# Nanobody mutations against a bacteriophage protein

The target, a bacteriophage protein from Enterobacteriaceae: MRETTSQQDNYEGICLEPDSFAVNVYHLLHATQVLHMSSNHETKTLGSEILSFACEYTKAAAEKELAQ

The starting nanobody, numbered sequentially along its chain: EVQLVESGGGLVQPGGSLRLSCAASGVTGGTVLLGWFRQAPGKGREFVATHIGIGNRGRTNYADSVKGRFTISRDNAGNSVYLQMNSLRAEDTAVYYCLFIILYGTRGPPSGYYWGQGTQVTVSS

The predicted pose of the binder on its target:
Amino acid sequence: MRETTSQQDNYEGICLEPDSFAVNVYHLLHATQVLHMSSNHETKTLGSEILSFACEYTKAAAEKELAQ
Amino acid sequence: EVQLVESGGGLVQPGGSLRLSCAASGVTGGTVLLGWFRQAPGKGREFVATHIGIGNRGRTNYADSVKGRFTISRDNAGNSVYLQMNSLRAEDTAVYYCLFIILYGTRGPPSGYYWGQGTQVTVSS
């Protein structure tokens, strides 16, 4: 029996499957890095908020794995 | 392929208003960040207004210099973001860029972050 529905494995419509998850995390982390390079404090703070969202997203993925 | 097109820039007198638009095409997944940044001559690109998150109503953030004067909004159906700029000042003169961070609903494009080409806003008496 094969259980393969990526539409049921998402966080707020964002895919939690391993290959999409890795790409999504990469982009969130890269955006964080770019914004942290700014000399503007508010822009750096935005980078930290994106990082916080990345933490929530990865937490959802971890919780999904634990529930399996 | 994701493409972003900004519009609505131009020349305006101090105290005036402009409405910037950024339309995204090719979006098939959820969107994490919708936002506006600006770059004045000789300065780095700085954040102006953002909306972070989906499904949880999201969180709106504004740079202190624009708080109370600028309002970010989005079109839920059209993958567009808007910036209403009121009470414009000379220091608001810059090229304004929209930014989308888009994450997959399924494996495949277009996950990533995407910048628009920029639209010039000039506030001059």
């Amino acid at each position: 029996m094969r259980e393969t529905t990526s539409q049921q494995d998402n966080y707020e419509g964002i895919c939690l499957e391993p290959d999409s998850f890795a790409v999504n995390v990469y982009h969130l982390l890269h955006a964080t890095q770019v914004l942290h390079m700014s000399s503007n404090h508010e822009t750096k703070t935005l980078g930290s908020e994106i990082l916080s969202f990345a933490c929530e997203y990865t937490k959802a993925a971890a919780e999904k794995e634990l529930a399996q | 392929e994701v493409q972003l097109v900004e519009s609505g820039g131009g020349l305006v007198q101090p105290g005036g208003s402009l409405r910037l638009s950024c339309a995204a095409s090719g979006v098939t997944g959820g969107t994490v960040l919708l936002g506006w940044f600006r770059q004045a001559p000789g300065k780095g690109r700085e954040f102006v207004a953002t909306h972070i998150g989906i499904g949880n109503r999201g969180r709106t953030n504004y740079a202190d210099s624009v708080k109370g004067r600028f309002t970010i909004s989005r079109d839920n159906a059209g993958n567009s973001v808007y910036l209403q700029m009121n009470s414009l000042r000379a220091e608001d003169t810059a090229v304004y860029y929209c930014l989308f961070i888009i994450l997959y609903g399924t494996r495949g494009p277009p996950s990533g972050y995407y910048w628009g080409q920029g639209t010039q806003v000039t506030v001059s008496s």

None of these nanobodies was made or tested, so all structures and effects on binding are predictions.

## Phenylalanine in place of Ile54

The first variant changed Ile54 in the nanobody's CDR2, which had no reliable contacts because the starting design could not be placed confidently on the target. With phenylalanine there, it was predicted to bind about the same. Its placement stayed uncertain, and the starting design remained the parent sequence.

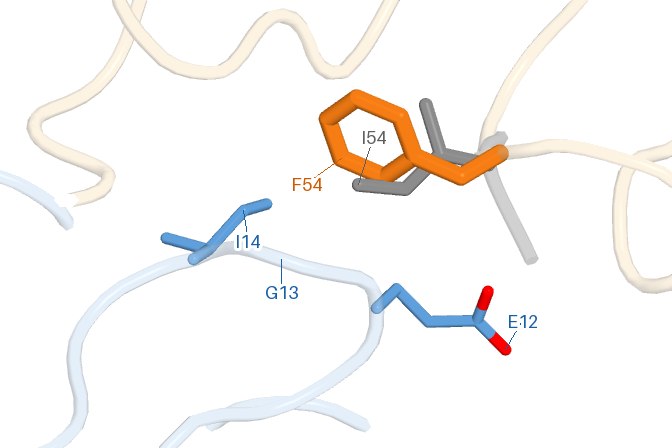
Phenylalanine (orange) in place of Ile54 (gray), with target residues Glu12, Gly13 and Ile14 in blue. Here and below, any dashes link polar atoms that lie close in one sampled model; the text counts only contacts that most of the models share.

## Leucine in place of Ile52

Ile52, also in CDR2 and without known partners, became leucine. Predicted binding hardly moved. Shifting the side chain's branch point left the pose unresolved, and the mutation was dropped.

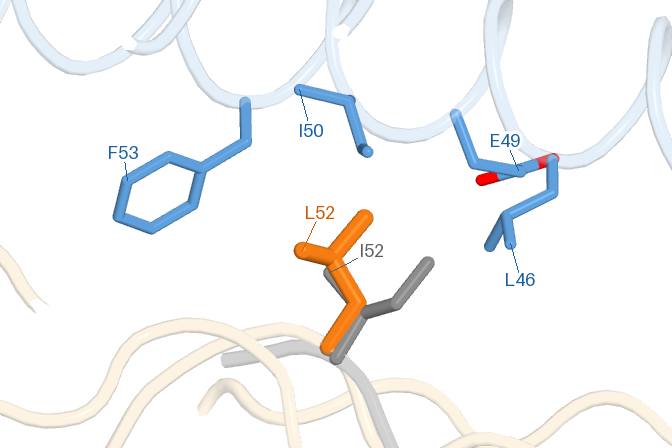
Leucine in place of Ile52, with target Leu46, Glu49, Ile50 and Phe53.

## Serine in place of Thr106

In CDR3, serine removed a methyl group from Thr106, whose contacts were unknown. This variant was predicted to bind much as before. The serine only grazed target Cys15, and threonine stayed.

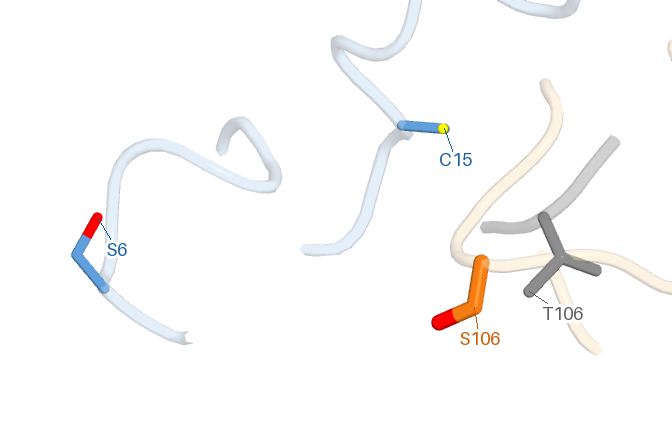
Serine in place of Thr106, with target Ser6 and Cys15.

## Asparagine in place of Gly55

Asparagine added a polar side chain at Gly55, a CDR2 residue with no established contacts. The predicted effect on binding was negligible. No clear pose emerged, and the parent sequence was retained.

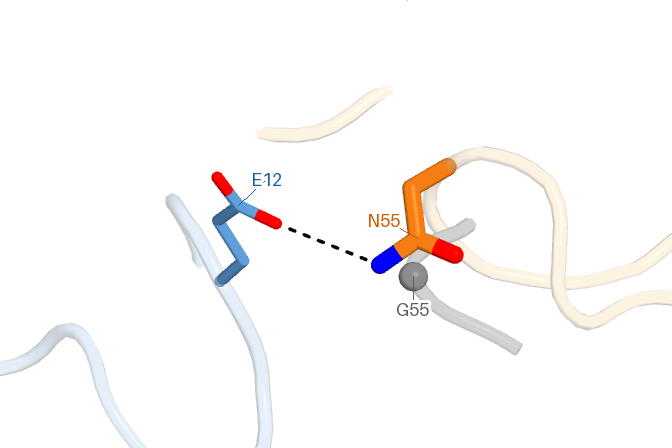
Asparagine in place of Gly55, with target Glu12.

## Aspartate in place of Gly55

Aspartate brought a negative charge to the same position. Again, the variant was predicted to bind about equally well. It still lacked a dependable pose and was set aside.

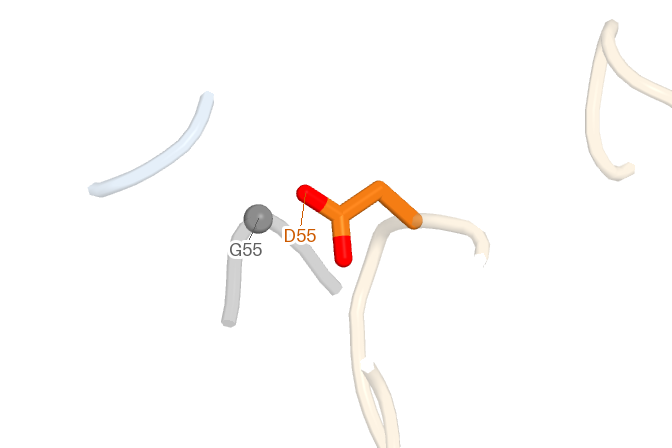
Aspartate in place of Gly55, with the old binder laid onto the new pose and no target residue close enough to draw.

## Tyrosine in place of Val32

In CDR1, Val32 had no identifiable partners and was replaced by the much larger tyrosine. This variant was predicted to bind better and became the parent sequence.

The nanobody now had a defined pose, with Tyr32 resting against Leu28, Ile50 and Phe53 on the target's helices. These form a hydrophobic patch, which a broad aromatic ring could probably cover where valine was too short.

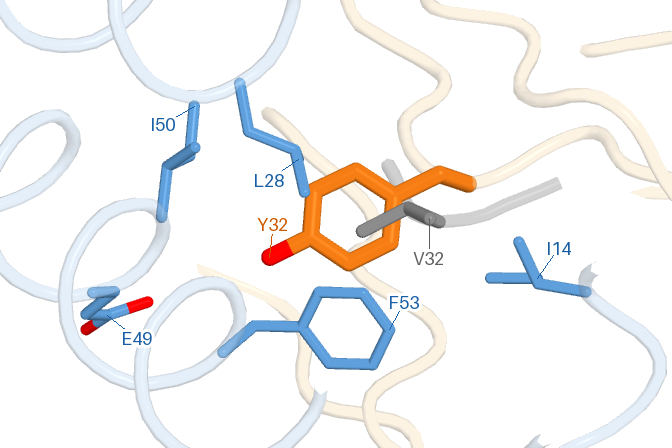
Tyrosine in place of Val32, with target Ile14, Leu28, Ile50 and Phe53.

## Proline in place of Tyr32

Proline replaced the tyrosine that lay against target Leu28, Ile50 and Phe53. The variant was predicted to bind worse, and its placement became uncertain. Proline has little reach and restricts the backbone, either of which could have cost the loop its hold. Tyr32 was kept.

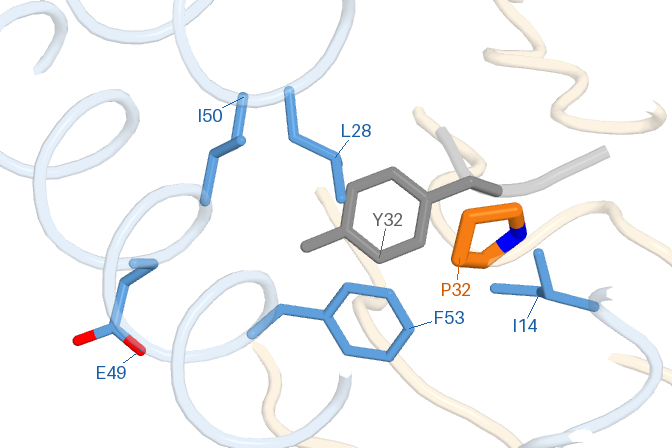
Proline in place of Tyr32, with target Leu28, Ile50 and Phe53.

## Serine in place of Thr50

Thr50, in the nanobody's CDR2, leaned on target Leu46. With serine there, the variant was predicted to bind about as well as the parent sequence, which stayed unchanged.

Serine only brushed that leucine, and the nanobody's Asp64 and Tyr113 lost their packing against target Glu42 and Ala31, respectively. Threonine's methyl group apparently added little.

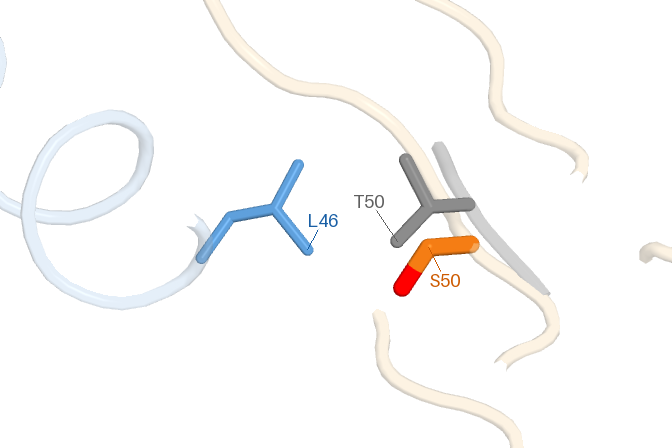
Serine in place of Thr50, with target Leu46.

## Asparagine in place of Tyr32, arginine in place of Gly55

This variant put asparagine where Tyr32 covered the hydrophobic patch, and arginine where Gly55 skimmed target Glu12. It was predicted to bind far worse, with no reliable pose, and both mutations were discarded. A small polar amide seems a poor partner for that patch, although arginine's share of the loss could not be separated.

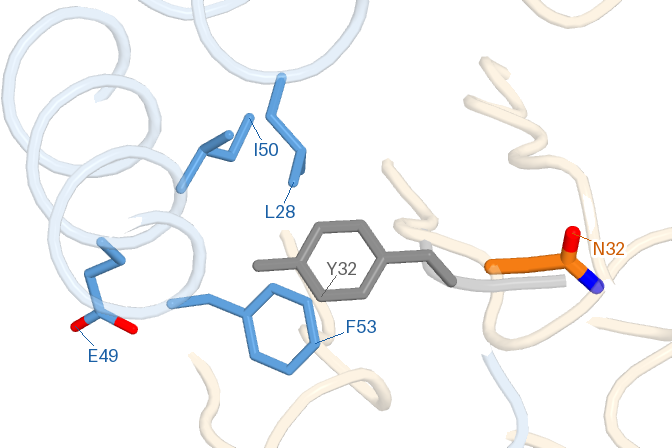
Asparagine in place of Tyr32, with target Leu28, Ile50 and Phe53.

## Tryptophan in place of Leu33, isoleucine in place of Thr106

Leu33 in CDR1 touched target Ile50, while Thr106 in CDR3 touched target Asn10. With tryptophan and isoleucine in their places, the nanobody was predicted to bind much worse and lost its defined pose.

Tryptophan may have crowded the helical surface, or isoleucine may have suited a polar neighbor poorly. Neither was tried alone, and neither was kept.

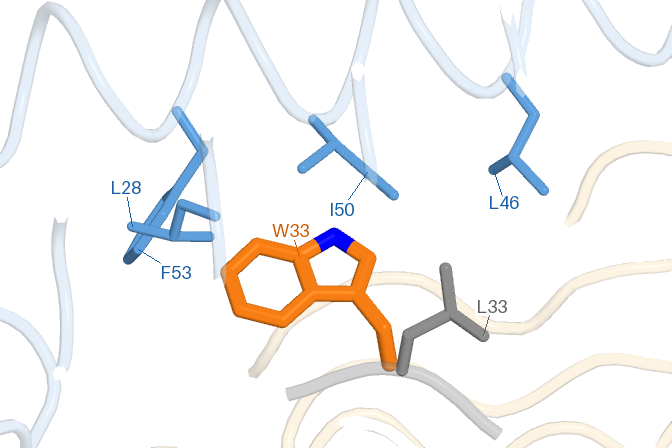
Tryptophan in place of Leu33, with target Leu28, Leu46, Ile50 and Phe53.

## Leucine in place of Ile52, alongside Tyr32

Leucine was tried again at Ile52, which now sat against target Leu46 and Glu49. This time the variant was predicted to bind worse, and its pose was unclear, so isoleucine stayed. The two side chains are the same size, suggesting that shape mattered here. The earlier neutral result probably reflected a nanobody with no settled fit to disturb.

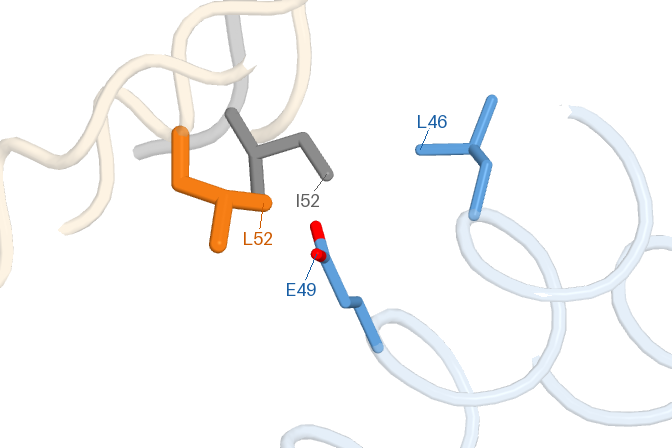
Leucine in place of Ile52, with target Leu46 and Glu49.

## Histidine in place of Leu103

Leu103 in CDR3 nestled against target Ile14, Asn24 and Leu28. Histidine there gave a variant predicted to bind far worse, with no trustworthy pose. A flat, polar ring was probably a poor substitute beside two aliphatic side chains, and it was rejected.

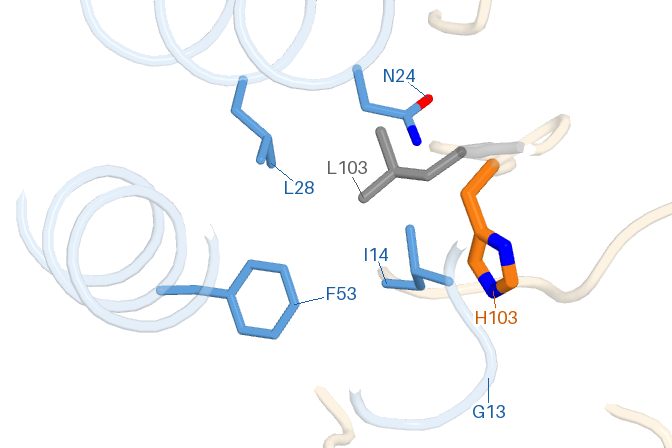
Histidine in place of Leu103, with the variant laid onto the earlier design's pose near target Ile14, Asn24 and Leu28.

## Phenylalanine in place of Leu103

Phenylalanine offered a nonpolar ring to the same three target residues. It too was predicted to bind far worse and left the pose unresolved. Polarity alone therefore could not explain both results; the site more likely needed leucine's branched shape. Leu103 remained.

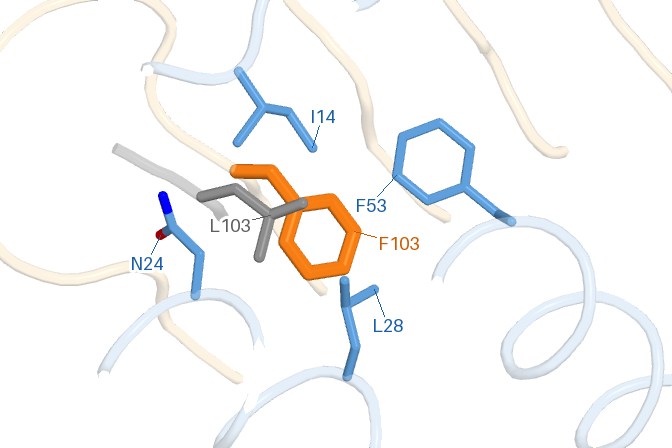
Phenylalanine in place of Leu103, with target Ile14, Asn24, Leu28 and Phe53.

## Phenylalanine in place of Ile54, lysine in place of Tyr104

Phenylalanine replaced Ile54, which had no consistent partner, and lysine replaced Tyr104 in CDR3. That tyrosine lay against target Ser20, Val23 and Asn24, while its backbone hydrogen-bonded to Asn24 and to the backbone of target Cys15. The pair was predicted to bind better and was carried forward.

Phe54 reached target Ile14 and Phe53. Lys104 kept both backbone bonds but packed only against Ser20. Elsewhere, the nanobody's Leu103 gained contact with target Phe53, and Ile52 lost target Leu46. Fuller coverage of the hydrophobic patch may have helped, but neither mutation was tried alone on this parent sequence.

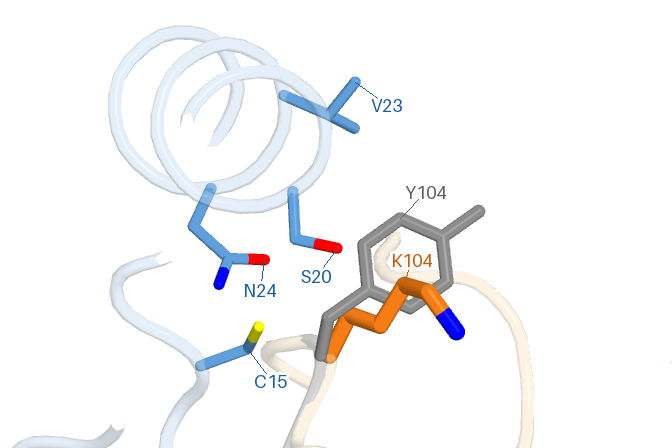
Lysine in place of Tyr104, with target Cys15, Ser20, Val23 and Asn24.

## Isoleucine in place of Tyr32

Isoleucine took over from the tyrosine covering target Leu28, Ile50 and Phe53. The variant was predicted to bind worse and was dropped.

Ile32 still touched Leu28 and Phe53 but traded Ile50 for target Ile14. The nanobody's Phe54 gained packing on target Glu12, and Tyr113 formed hydrogen bonds with target His27 and His30. However, framework residues Phe37, Glu46 and Phe47 lost contacts with target Leu35, Asn40 and Thr43, respectively. The smaller side chain may have let the nanobody tilt, loosening its framework side.

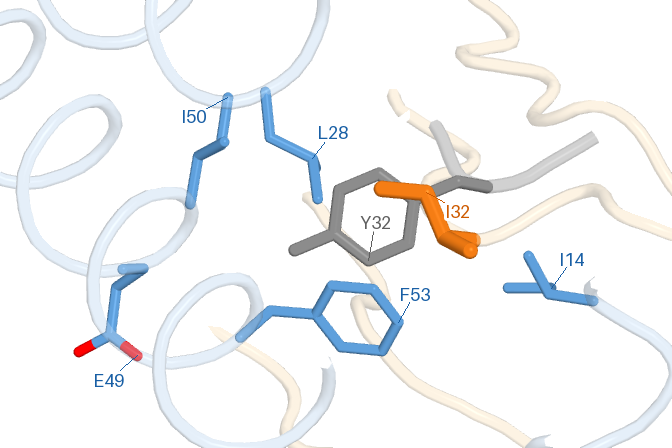
Isoleucine in place of Tyr32, with target Ile14, Leu28, Ile50 and Phe53.

## Alanine in place of Gly105

Alanine added a methyl group at Gly105 in CDR3, which lightly touched target Gly13, Ile14 and Cys15. Predicted binding was essentially unchanged. The contacts stayed just as faint, suggesting that the methyl found little to pack against, and glycine was retained.

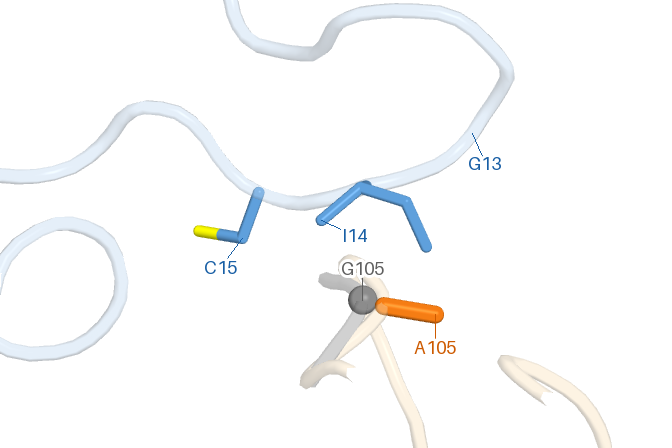
Alanine in place of Gly105, with target Gly13, Ile14 and Cys15.

## Threonine in place of Lys104

Threonine replaced Lys104, which touched target Ser20 and made backbone hydrogen bonds to target Cys15 and Asn24. This variant was predicted to bind better, making it the new parent sequence.

Thr104 itself only grazed Asn24, but its neighbors found new partners. The backbone of Gly105 bonded to Asn24, while Thr106 packed against target Asp19 and bonded through its backbone to Ser20. In exchange, the nanobody's Leu103 lost target Phe53, and Ser111 lost a hydrogen bond to target His27. A short, branched residue probably let CDR3 settle differently along the helix.

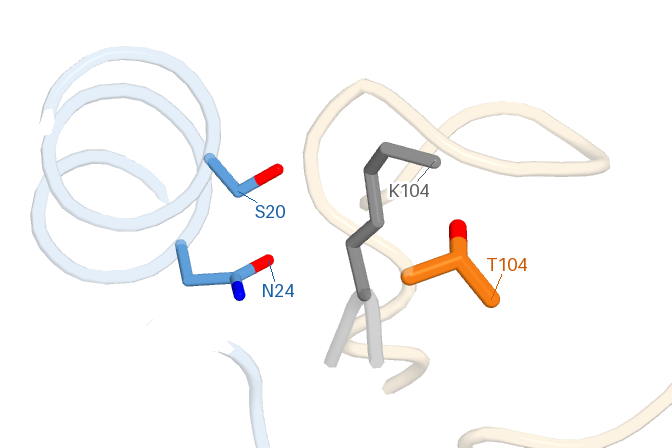
Threonine in place of Lys104, with target Ser20 and Asn24.

## Phenylalanine in place of Ile52, tyrosine in place of Thr104

Phenylalanine replaced Ile52, which rested on target Glu49, and tyrosine returned in place of Thr104, which skimmed target Asn24. The result was predicted to bind far worse, with no dependable pose, and was discarded.

Tyr104 had been compatible with a defined pose before, whereas even leucine had upset position 52. That casts suspicion on Phe52, though reversing the CDR3 rearrangement may also have contributed.

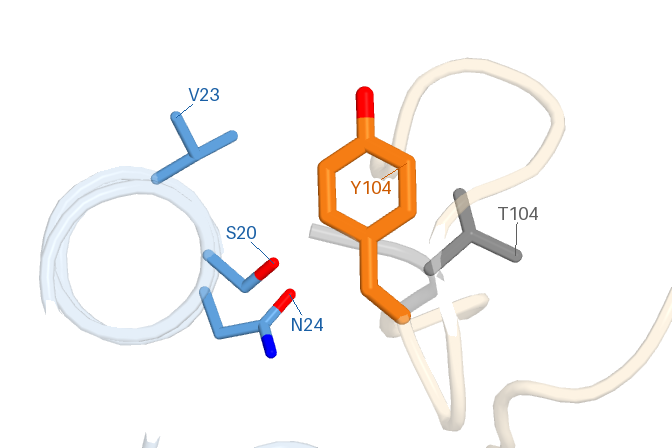
Tyrosine in place of Thr104, with target Ser20, Val23 and Asn24.

## Leucine in place of Tyr113

Leucine replaced Tyr113 in CDR3, which hydrogen-bonded to target His30 and lay against target His30, Ala31 and Val34. The variant was predicted to bind better and was kept.

Leu113 packed only against Ala31. The nanobody's Phe47 gained contact with target Leu46, while Ser111 lost a hydrogen bond to target Asn24. These contacts do not readily explain the gain, although a smaller side chain may have let the framework sit closer.

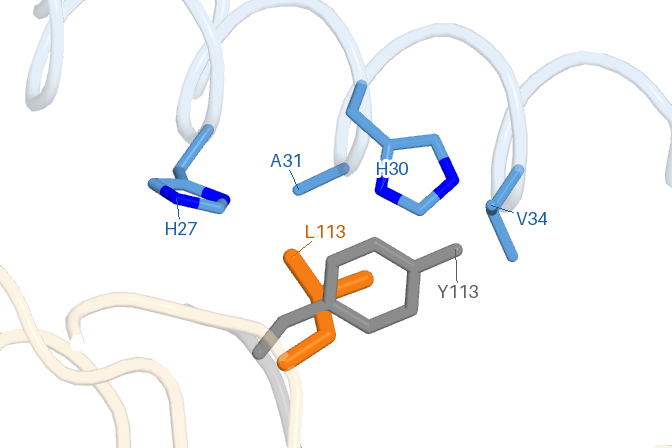
Leucine in place of Tyr113, with target His27, His30, Ala31 and Val34.

## The final design

The best design carried Tyr32, Phe54, Thr104 and Leu113. It was predicted to bind far better than the starting nanobody, with a confidently modelled interface.

Its sequence: EVQLVESGGGLVQPGGSLRLSCAASGVTGGTYLLGWFRQAPGKGREFVATHIGFGNRGRTNYADSVKGRFTISRDNAGNSVYLQMNSLRAEDTAVYYCLFIILTGTRGPPSGLYWGQGTQVTVSS

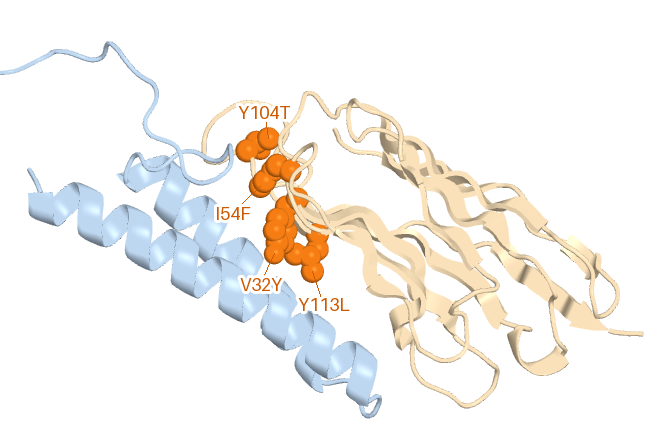
The final complex, with the target in pale blue, the nanobody in pale orange and the side chains that differ from the start as orange spheres.

## What this target wants from a binder

The predictions favored close coverage of the hydrophobic patch formed by target Ile14, Leu28, Ile50 and Phe53. On the nanobody, that meant a large aromatic residue at position 32 and leucine at 103. Phe54 also met target Ile14, although its own contribution was never isolated.

Along the target's helix from Asp19 to Ala31, they favored threonine at nanobody position 104 and leucine at 113. Gly105, Thr106 and Ser111 supplied hydrogen bonds to target Asn24, Ser20 and His27, respectively.

On the other side, the nanobody's Phe37, Phe47 and Thr50 packed around target Leu46. Target Glu49 met Ile52, a salt bridge from Arg59 and a hydrogen bond from Asn61. Apart from Thr50 and Ile52, these positions were never varied, so their support comes only from the modelled structure.

The predictions argued against smaller residues at position 32, rings at 103 and replacing Ile52, even with leucine. Being hydrophobic was not enough at these sites: the side chain also appeared to need the matching shape.